Designing an antibody Fv against ubiquitin-like protein 5

The target is ubiquitin-like protein 5, a small protein with a ubiquitin fold.

Target sequence: MIEIVCNDRLGKKVRVKCNPDDTIKDLKKLIAAQTGTKWNKLVLKKWYTIFKNHVQLQDYEIHDGMNLELYYQ

The binder is an antibody Fv, which starts as: VH: EVQLVQSGAEVKKPGSSVKVSCKASGGIFRVYIISWVRQAPGQGLEWMGGIVVVDGQTNYAQKFQGRVTITADESTSTAYMELSSLRSEDTAVYYCARFASHVELYFASWGQGTLVTVSS VL: NFMLTQPHSVSESPGKTVTISCTRSSGSIGSYSVYWYQQRPGSAPTTVIYRYNKRPSGVPDRFSGSIDSSSNSASLTISGLKTEDEADYYCQSQDYSAPDLVFGGGTKLTVL

Structure prediction before any mutation:
Amino acid sequence: MIEIVCNDRLGKKVRVKCNPDDTIKDLKKLIAAQTGTKWNKLVLKKWYTIFKNHVQLQDYEIHDGMNLELYYQ
Amino acid sequence: EVQLVQSGAEVKKPGSSVKVSCKASGGIFRVYIISWVRQAPGQGLEWMGGIVVVDGQTNYAQKFQGRVTITADESTSTAYMELSSLRSEDTAVYYCARFASHVELYFASWGQGTLVTVSS
Amino acid sequence: NFMLTQPHSVSESPGKTVTISCTRSSGSIGSYSVYWYQQRPGSAPTTVIYRYNKRPSGVPDRFSGSIDSSSNSASLTISGLKTEDEADYYCQSQDYSAPDLVFGGGTKLTVL
């Protein structure tokens, strides 16, 4: 179990507990549940890497306490 | 320890293309971001571009956009850089390098370099 | 785009301390991470400092990094100079507004 911090463009933080073997899609669904948005409207990225839905968090080396950038489509 | 081993030196004519390989070992290739950096004789380091192996996303330096293609093959743990329309000023040592992580964009591992000489 | 400016060369005696500067032309030095590489003749570069002042495993603690917001620069400091420190040193940074990673022009360190 790890906790990820997702920051939107307005500086709002969404803290989500998840597993390293969850997919980005799974993480988006957890974020959507907290924010009242549809998961498929979310974009997660860090620097130049746009995180793709089918990839596991651990394959992007996403770990406990990491800050991710959150955007809406 | 992550090791990057590159293909051997090449001699090319102007107008041709070169494809340099970079084989990774000692880690999990699919999580890597592989970049290519070149160094002309007596000159400094110049970033050319890179690839996010797990999803195939590429970024290219503006100077090389349209001439460089970077690919990766997970089945062989090998990244490739192809530079087309070669000119004499493309004579350089070409390095592959691995970013430390997806969030730390410095080069934690470097290949040994591949000399590409462009001459008539 | 931005540039990173380094002195062309620096020299100092064994046992002494040298500082190599890296000045950023636009954007704040403190807004983007700065990295330092050592390149000995005929060899690939190796990382000696990441994220301003952190050392990878195996890099001696006589290598240190710092930034100075007033001059918009980063510095690599090498104390207790040894002859094996003679090399080219490059700083590197990035700009979120462009995909390019930028290297400084390099500094030749001579240990006399």
């Amino acid at each position: 179990m790890i906790e990820i911090v997702c920051n939107d463009r307005l500086g709002k933080k969404v803290r989500v507990k998840c597993n390293p073997d969850d997919t980005i899609k799974d993480l988006k669904k957890l974020i959507a549940a907290q924010t009242g948005t549809k998961w498929n409207k979310l974009v997660l990225k860090k620097w130049y890497t746009i995180f793709k839905n089918h990839v596991q968090l651990q394959d992007y080396e996403i770990h406990d306490g990491m800050n991710l950038e959150l955007y809406y489509q | 320890e992550v090791q990057l081993v590159q293909s051997g030196a090449e001699v090319k004519k102007p107008g041709s293309s070169v494809k340099v390989s970079c084989k990774a070992s000692g880690g999990i290739f699919r999580v890597y971001i592989i970049s290519w950096v070149r160094q002309a004789p007596g000159q400094g380091l110049e970033w050319m571009g890179g690839i996010v192996v797990v999803d195939g996303q590429t970024n290219y330096a503006q100077k090389f956009q349209g001439r460089v293609t970077i690919t990766a093959d997970e089945s062989t743990s090998t990244a490739y850089m192809e530079l087309s329309s070669l000119r004499s000023e493309d004579t350089a040592v070409y390095y592959c390098a691995r970013f430390a992580s997806h969030v730390e964009l410095y080069f934690a591992s470097w290949g040994q370099g591949t000399l590409v000489t462009v001459s008539s | 785009n931005f540039m990173l400016t380094q002195p062309h060369s620096v020299s100092e005696s064994p046992g002494k301390t040298v500082t190599i500067s890296c000045t950023r032309s636009s954007g704040s030095i403190g807004s983007y991470s700065v990295y330092w590489y050592q390149q000995r003749p005929g060899s690939a570069p190796t990382t000696v400092i990441y994220r301003y002042n952190k050392r990878p495993s195996g890099v001696p603690d006589r290598f240190s990094g710092s930034i100075d917001s007033s001059s918009n620069s980063a510095s690599l400091t090498i104390s207790g100079l040894k002859t094996e420190d003679e090399a080219d040193y490059y700083c590197q940074s990035q700009d979120y507004s462009a995909p390019d990673l930028v290297f400084g022009g390099g500094t030749k360190l001579t240990v006399l």

The site on the target consists mostly of loop residues: K46, W47, Y48, T49, I50, K52, V55, E61, H63 and M66. A helix supplies Q58, D59 and Y60, and a strand supplies E69. Numbering is sequential along each chain, and binder residues are marked heavy or light.

All structures here are computed, and every verdict on binding comes from a predicted interface score, not a measurement. Each candidate is made from and compared with the baseline, the best design so far.

What does heavy V31R/L105Y do to the starting design? Predicted affinity increases, and this candidate becomes the baseline. In CDR-H1, heavy V31 rests against target D59 and E61, whereas arginine forms a salt bridge with D59 and a hydrogen bond to the target Q58 backbone. In CDR-H3, heavy Y105 keeps leucine's contact with target W47 but gives up Y48, which also loses a hydrogen bond to the light P99 backbone. The new charge pair plausibly helps, though the two mutations are not separated here.

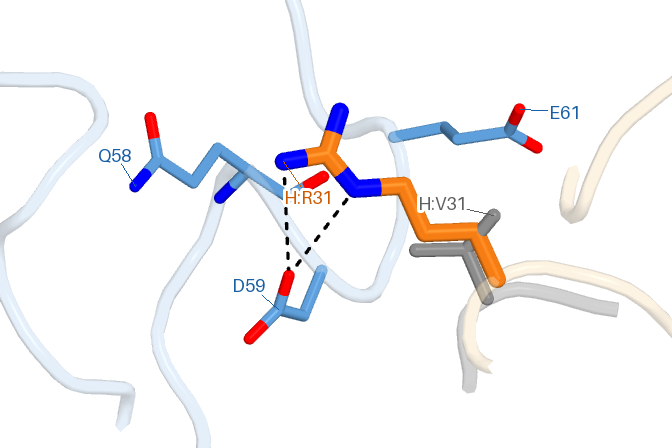
Heavy V31R beside target Q58, D59 and E61, with the old side chain gray, the new one orange and target residues blue. Each close-up shows one of several predicted models, with close polar atoms joined by dashes; the text counts only contacts that most of the models share.

How does heavy R31N/V54W fare? Predicted affinity falls sharply, and the baseline stays. The candidate has no reliable modelled pose, so its contacts are unknown. Asparagine cannot keep the salt bridge to target D59, and tryptophan may be too large where heavy V54, in CDR-H2, nestles against target V55, D59 and Y60. Either could be responsible.

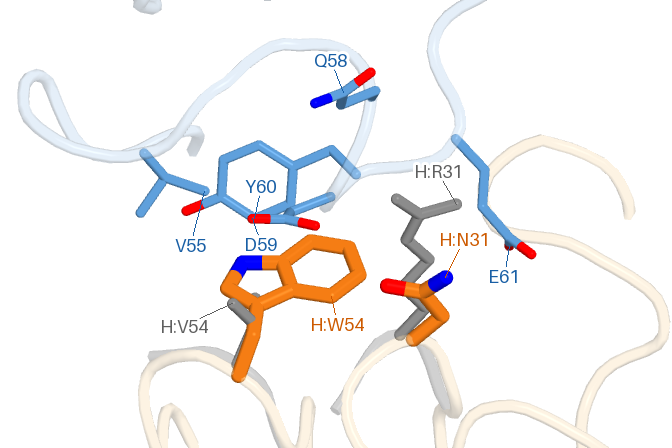
Heavy R31N/V54W laid onto the earlier design's pose, with target V55, Q58, D59, Y60 and E61.

What follows from heavy N59I in CDR-H2? Predicted affinity is about the same, and the mutation is not kept. Asparagine and isoleucine both lie against target Y48, so extra hydrophobicity seems to add little here.

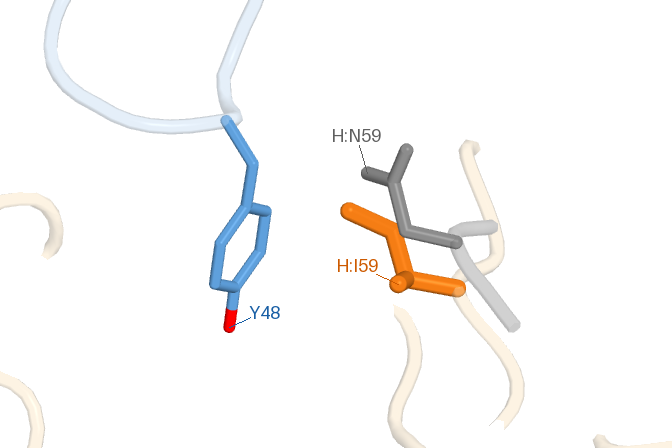
Heavy N59I beside target Y48.

How does heavy R31H compare with the baseline? It is inferior by the score and is dropped. Histidine touches target D59 and E61, but lacks arginine's salt bridge to D59 and hydrogen bond to the Q58 backbone. Being shorter and mostly uncharged at neutral pH, it is probably a poorer partner for this acidic patch.

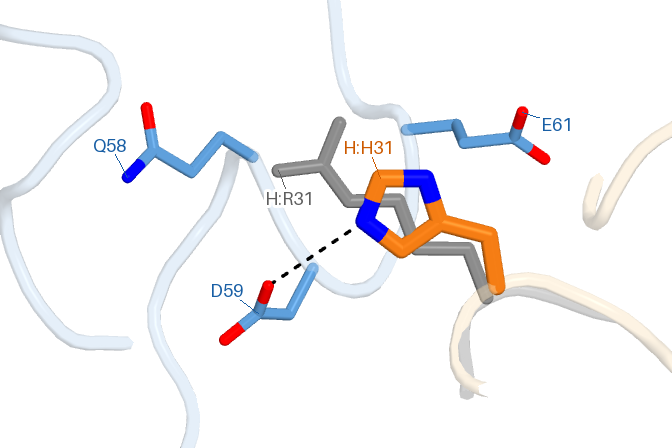
Heavy R31H with target Q58, D59 and E61.

What happens with heavy V54E? It is predicted to diminish binding greatly, so valine stays. No trustworthy pose emerges to explain why. Valine sits against target V55, D59 and Y60, and glutamate would bring a negative charge close to both nonpolar surface and another carboxylate, a likely mismatch.

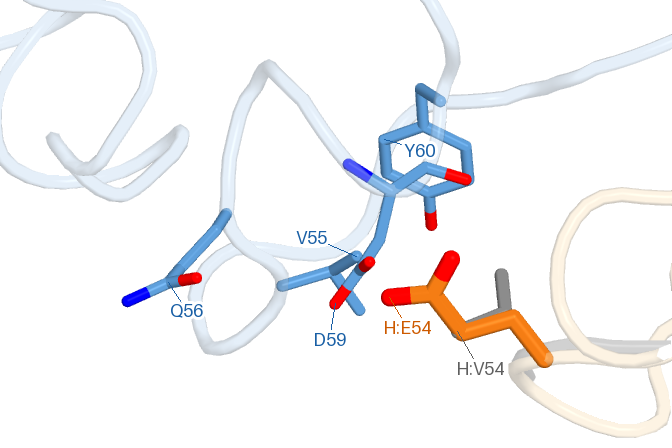
Heavy V54E laid onto the earlier design's pose, with target V55, Q56, D59 and Y60.

What is the effect of heavy G50I in CDR-H2? The candidate is about level by the score, and the baseline stands. Neither glycine nor isoleucine makes a consistent target contact in this comparison, which fits the lack of change.

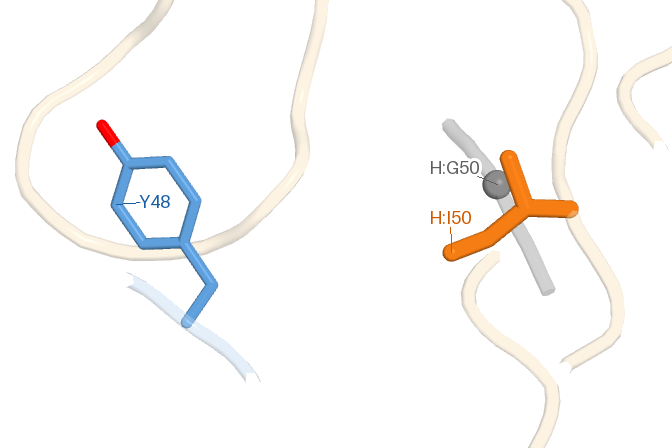
Heavy G50I shown with target Y48.

Where does heavy R30Y together with light Y96W land? Predicted affinity decreases, and neither mutation is kept. In CDR-H1, heavy Y30 still touches target D59 but loses arginine's salt bridge, and heavy V54 loses contact with that same aspartate. In CDR-L3, light W96 reaches target Y48 as well as the W47 that tyrosine touches. The lost charge pair may outweigh the added aromatic contact, but neither mutation is tested alone.

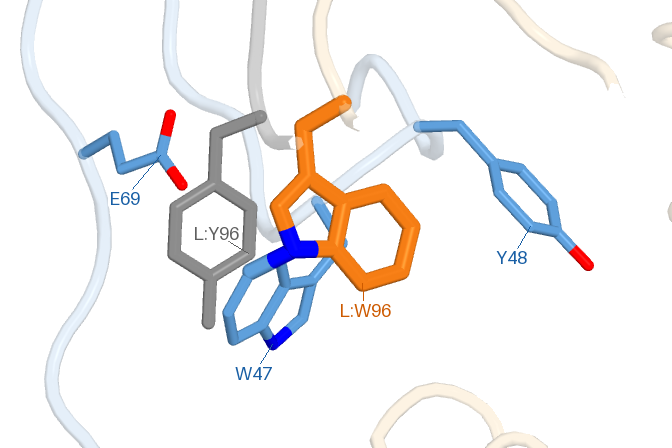
Light Y96W with target W47, Y48 and E69.

What comes of pairing heavy D55N with light L101H? The pair is predicted to diminish binding and is set aside. In CDR-H2, heavy N55 retains aspartate's hydrogen bond to target Y60 and adds backbone-mediated bonds with target I50 and K52. Light H101 only grazes target Y48, where leucine has no lasting contact. Elsewhere, heavy Q57 gains a bond to the target Y48 backbone, and heavy V54 loses touch with target D59. These contacts do not readily explain the decline.

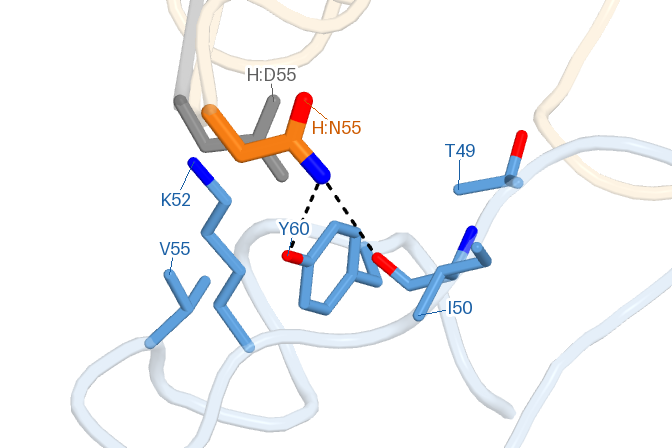
Heavy D55N with target T49, I50, K52, V55 and Y60.

How does light Q94I in CDR-L3 perform? Predicted affinity rises, and the mutation joins the baseline. Both glutamine and isoleucine lean on target W47, so the partner is unchanged. A nonpolar side chain probably suits the indole ring better than an amide, which costs more to remove from water.

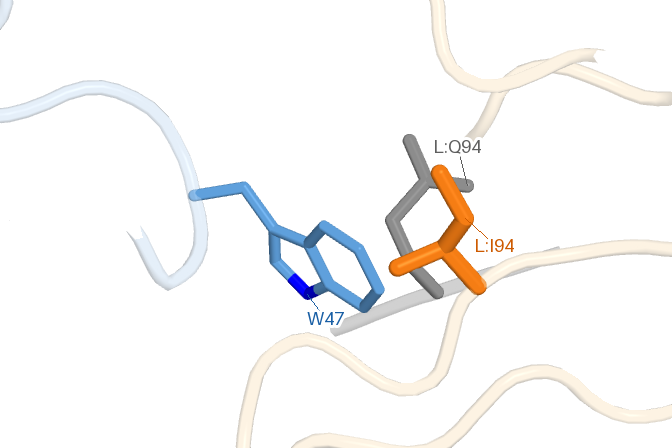
Light Q94I beside target W47.

What does heavy V103D do in CDR-H3? It is predicted to boost binding greatly and is carried forward. Valine simply rests against target K46 and M66. Aspartate keeps the M66 contact while forming a salt bridge with K46 and a hydrogen bond to target H63. Heavy V52 also gains contact with target T49. The likely lesson is that this spot has polar partners that a hydrocarbon side chain leaves unused.

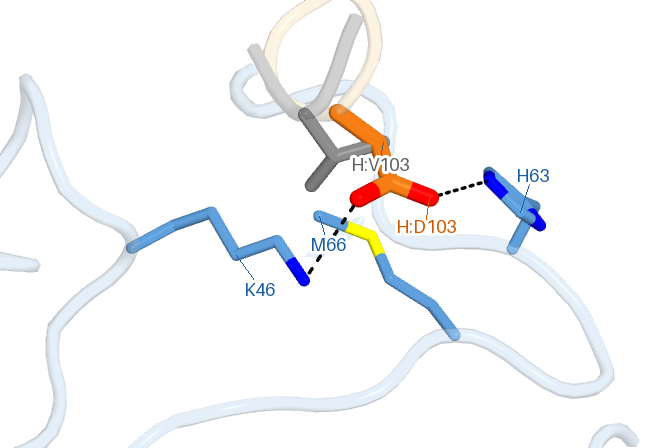
Heavy V103D with target K46, H63 and M66.

What is the result of heavy V52Y in CDR-H2? Predicted affinity falls, so valine remains. Valine touches target Y48, T49 and Y60, while tyrosine gives up Y60 and adds a hydrogen bond to T49. Heavy H102 gains a bond to the target Y60 backbone and light P99 meets target Y48, but heavy I33, heavy W47 and heavy G50 all lose their hold on Y48. The larger ring may disturb how that target tyrosine is seated.

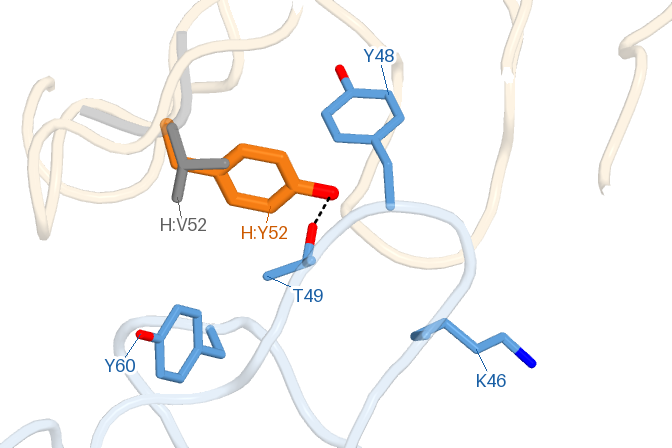
Heavy V52Y with target K46, Y48, T49 and Y60.

How does heavy D55N behave alone? Predicted affinity is essentially unchanged, and aspartate is retained. Both side chains touch target K52 and hydrogen-bond to target Y60. Asparagine adds a bond to the target I50 backbone, while contacts around target Y48 are both gained and lost. This points toward light L101H, or the combination, as the cause of the earlier pair's decline, although the baseline has since changed.

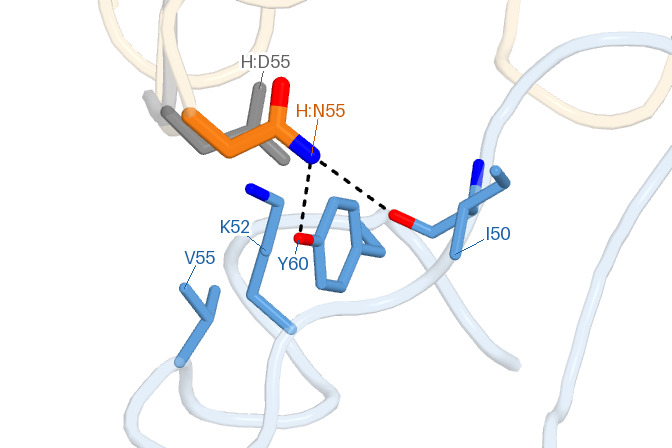
Heavy D55N with target I50, K52, V55 and Y60.

Where does heavy R31F stand against the baseline? It is far inferior by the score and is discarded. Phenylalanine still lies against target D59 and E61, but can form neither the salt bridge to D59 nor the hydrogen bond to the Q58 backbone. A new contact between heavy Y105 and target K46 does not compensate. Covering acidic residues with a nonpolar ring appears costly.

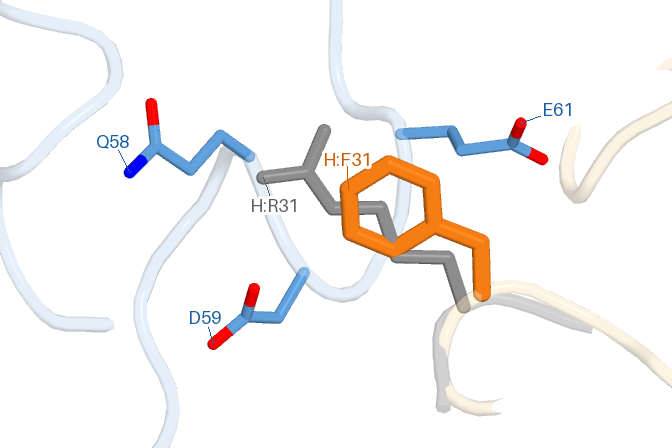
Heavy R31F with target Q58, D59 and E61.

And what of heavy R31F/D103P? Predicted affinity decreases steeply, and the baseline is kept. The complex cannot be modelled with confidence, but these side chains cannot reproduce the salt bridges to target D59 and K46. Proline may also distort CDR-H3, though its share is unclear because heavy R31F alone already brings a large loss.

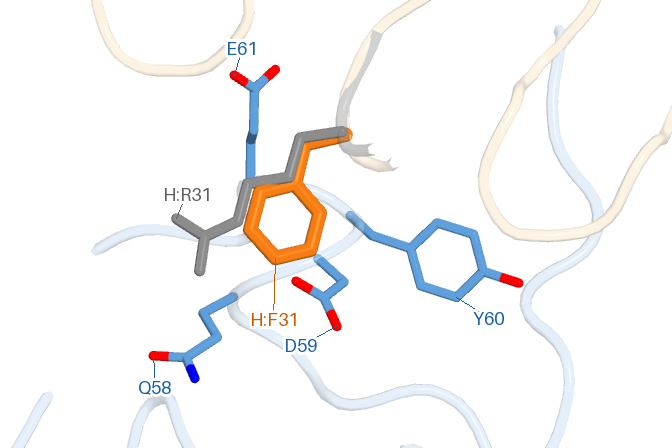
Heavy R31F laid onto the earlier design's pose, with target Q58, D59, Y60 and E61.

What does heavy H102N bring to CDR-H3? Predicted affinity holds about steady, and the mutation is not adopted. Histidine rests against target Y60 and E61, whereas asparagine hydrogen-bonds to the Y60 backbone. Target Y48 loses some heavy-chain contacts and gains light P99. The exchanges seem roughly to cancel.

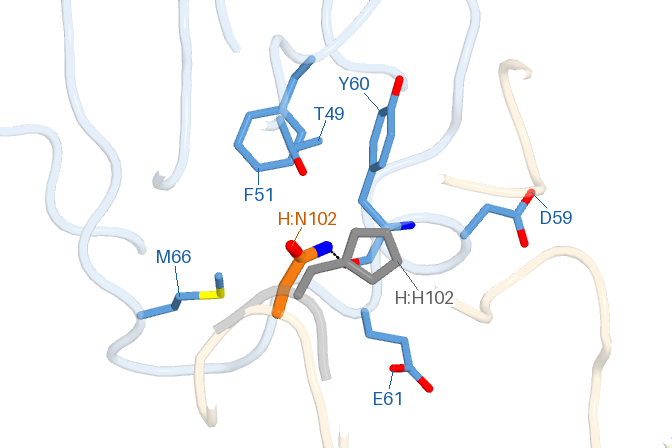
Heavy H102N with target T49, F51, D59, Y60, E61 and M66.

How does heavy N59D combined with light P99Y turn out? The candidate is inferior by the score, and neither mutation is retained. Heavy D59 still touches target Y48 but loses asparagine's hydrogen bond to its backbone, and heavy F99 loses contact with Y48. Light Y99 keeps proline's contact with target W47, reaches Y48 and hydrogen-bonds to target K45. Losing an amide donor or proline's rigidity may outweigh those gains, but the pair cannot tell us which.

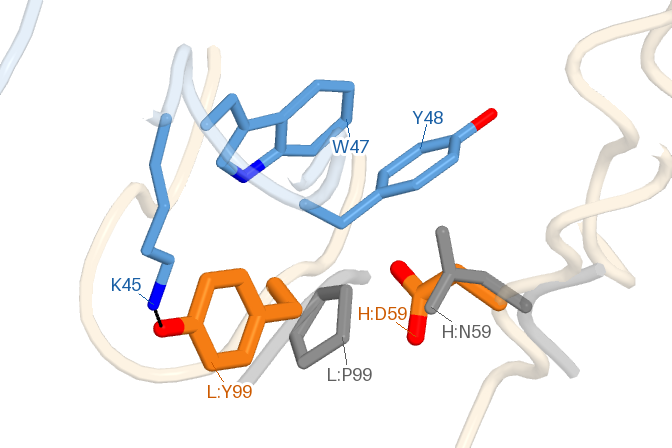
Light P99Y and heavy N59D with target K45, W47 and Y48.

What happens when light Y96F removes a hydroxyl group? The candidate roughly ties by the score, so tyrosine stays. Either ring lies against target W47, although light L101 loses its contact with that tryptophan. The hydroxyl appears dispensable.

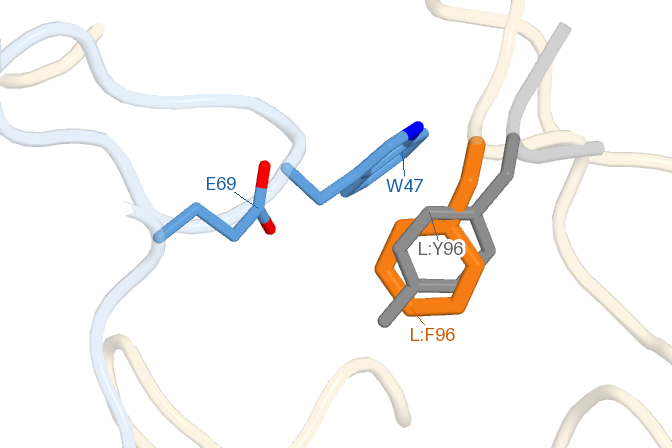
Light Y96F with target W47 and E69.

How does heavy R31K/Q57H fare? It is predicted to diminish binding severely and is not kept. Lysine remains positive and touches target D59 and E61, yet makes neither arginine's salt bridge nor its bond to the target Q58 backbone. In CDR-H2, heavy Q57 bonds to the target I50 backbone and lies along I50 and K52, whereas histidine merely brushes target Y48 and K52. Heavy V52 also loses contact with target Y60. Side-chain geometry probably matters, but the loss cannot be assigned to one mutation.

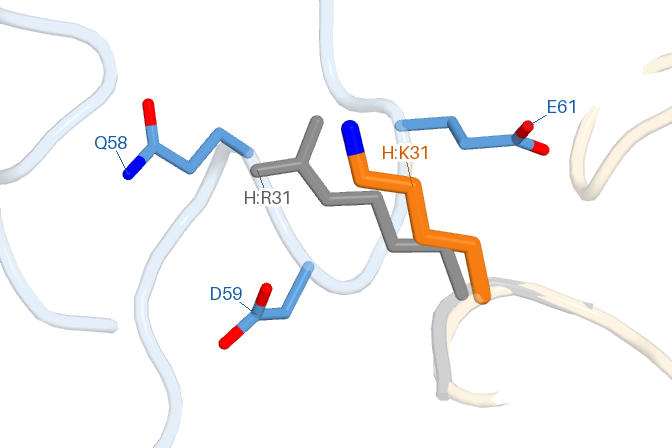
Heavy R31K with target Q58, D59 and E61.

The best design overall carries heavy V31R/V103D/L105Y and light Q94I, and its predicted affinity is far above that of the start.

Final sequence: VH: EVQLVQSGAEVKKPGSSVKVSCKASGGIFRRYIISWVRQAPGQGLEWMGGIVVVDGQTNYAQKFQGRVTITADESTSTAYMELSSLRSEDTAVYYCARFASHDEYYFASWGQGTLVTVSS VL: NFMLTQPHSVSESPGKTVTISCTRSSGSIGSYSVYWYQQRPGSAPTTVIYRYNKRPSGVPDRFSGSIDSSSNSASLTISGLKTEDEADYYCQSIDYSAPDLVFGGGTKLTVL

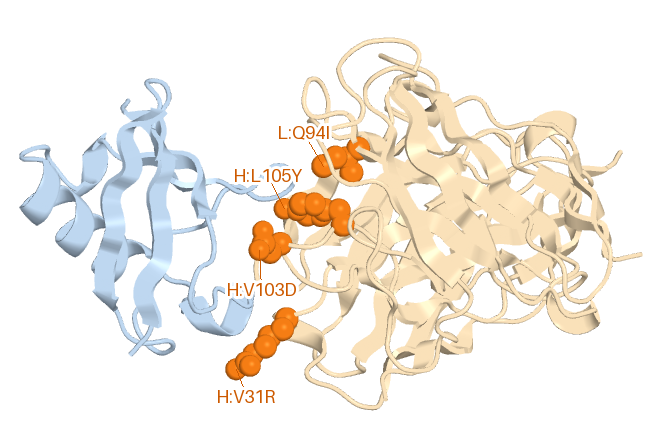
The whole final complex, with the target pale blue, the binder pale orange and the side chains that differ from the start as orange spheres.

The predictions favor a binder that answers this target's charges with well-placed opposite ones. At heavy 31 they favor arginine, which reaches target D59 and the Q58 backbone. At heavy 103 they favor aspartate, which engages target K46 and H63. Heavy R30 also pairs with target D59, and heavy Q57 bonds to the target I50 backbone, though the case for keeping these comes only from paired mutations.

Around the target's aromatic residues, the predictions favor close, largely nonpolar contact. Target W47 is met by isoleucine at light 94, tyrosine or phenylalanine at light 96, and heavy Y105, whose separate contribution is untested. Compact valines suit heavy 52, against target Y48, T49 and Y60, and heavy 54, against target V55 and Y60. Heavy G50I, D55N, N59I and H102N are each tolerated without predicted gain.

The predictions argue against histidine or phenylalanine at heavy 31, a bulky ring at heavy 52 and a negative charge at heavy 54. They also caution against judging a mutation by a new hydrogen bond alone, since several candidates gain one with no rise in predicted affinity.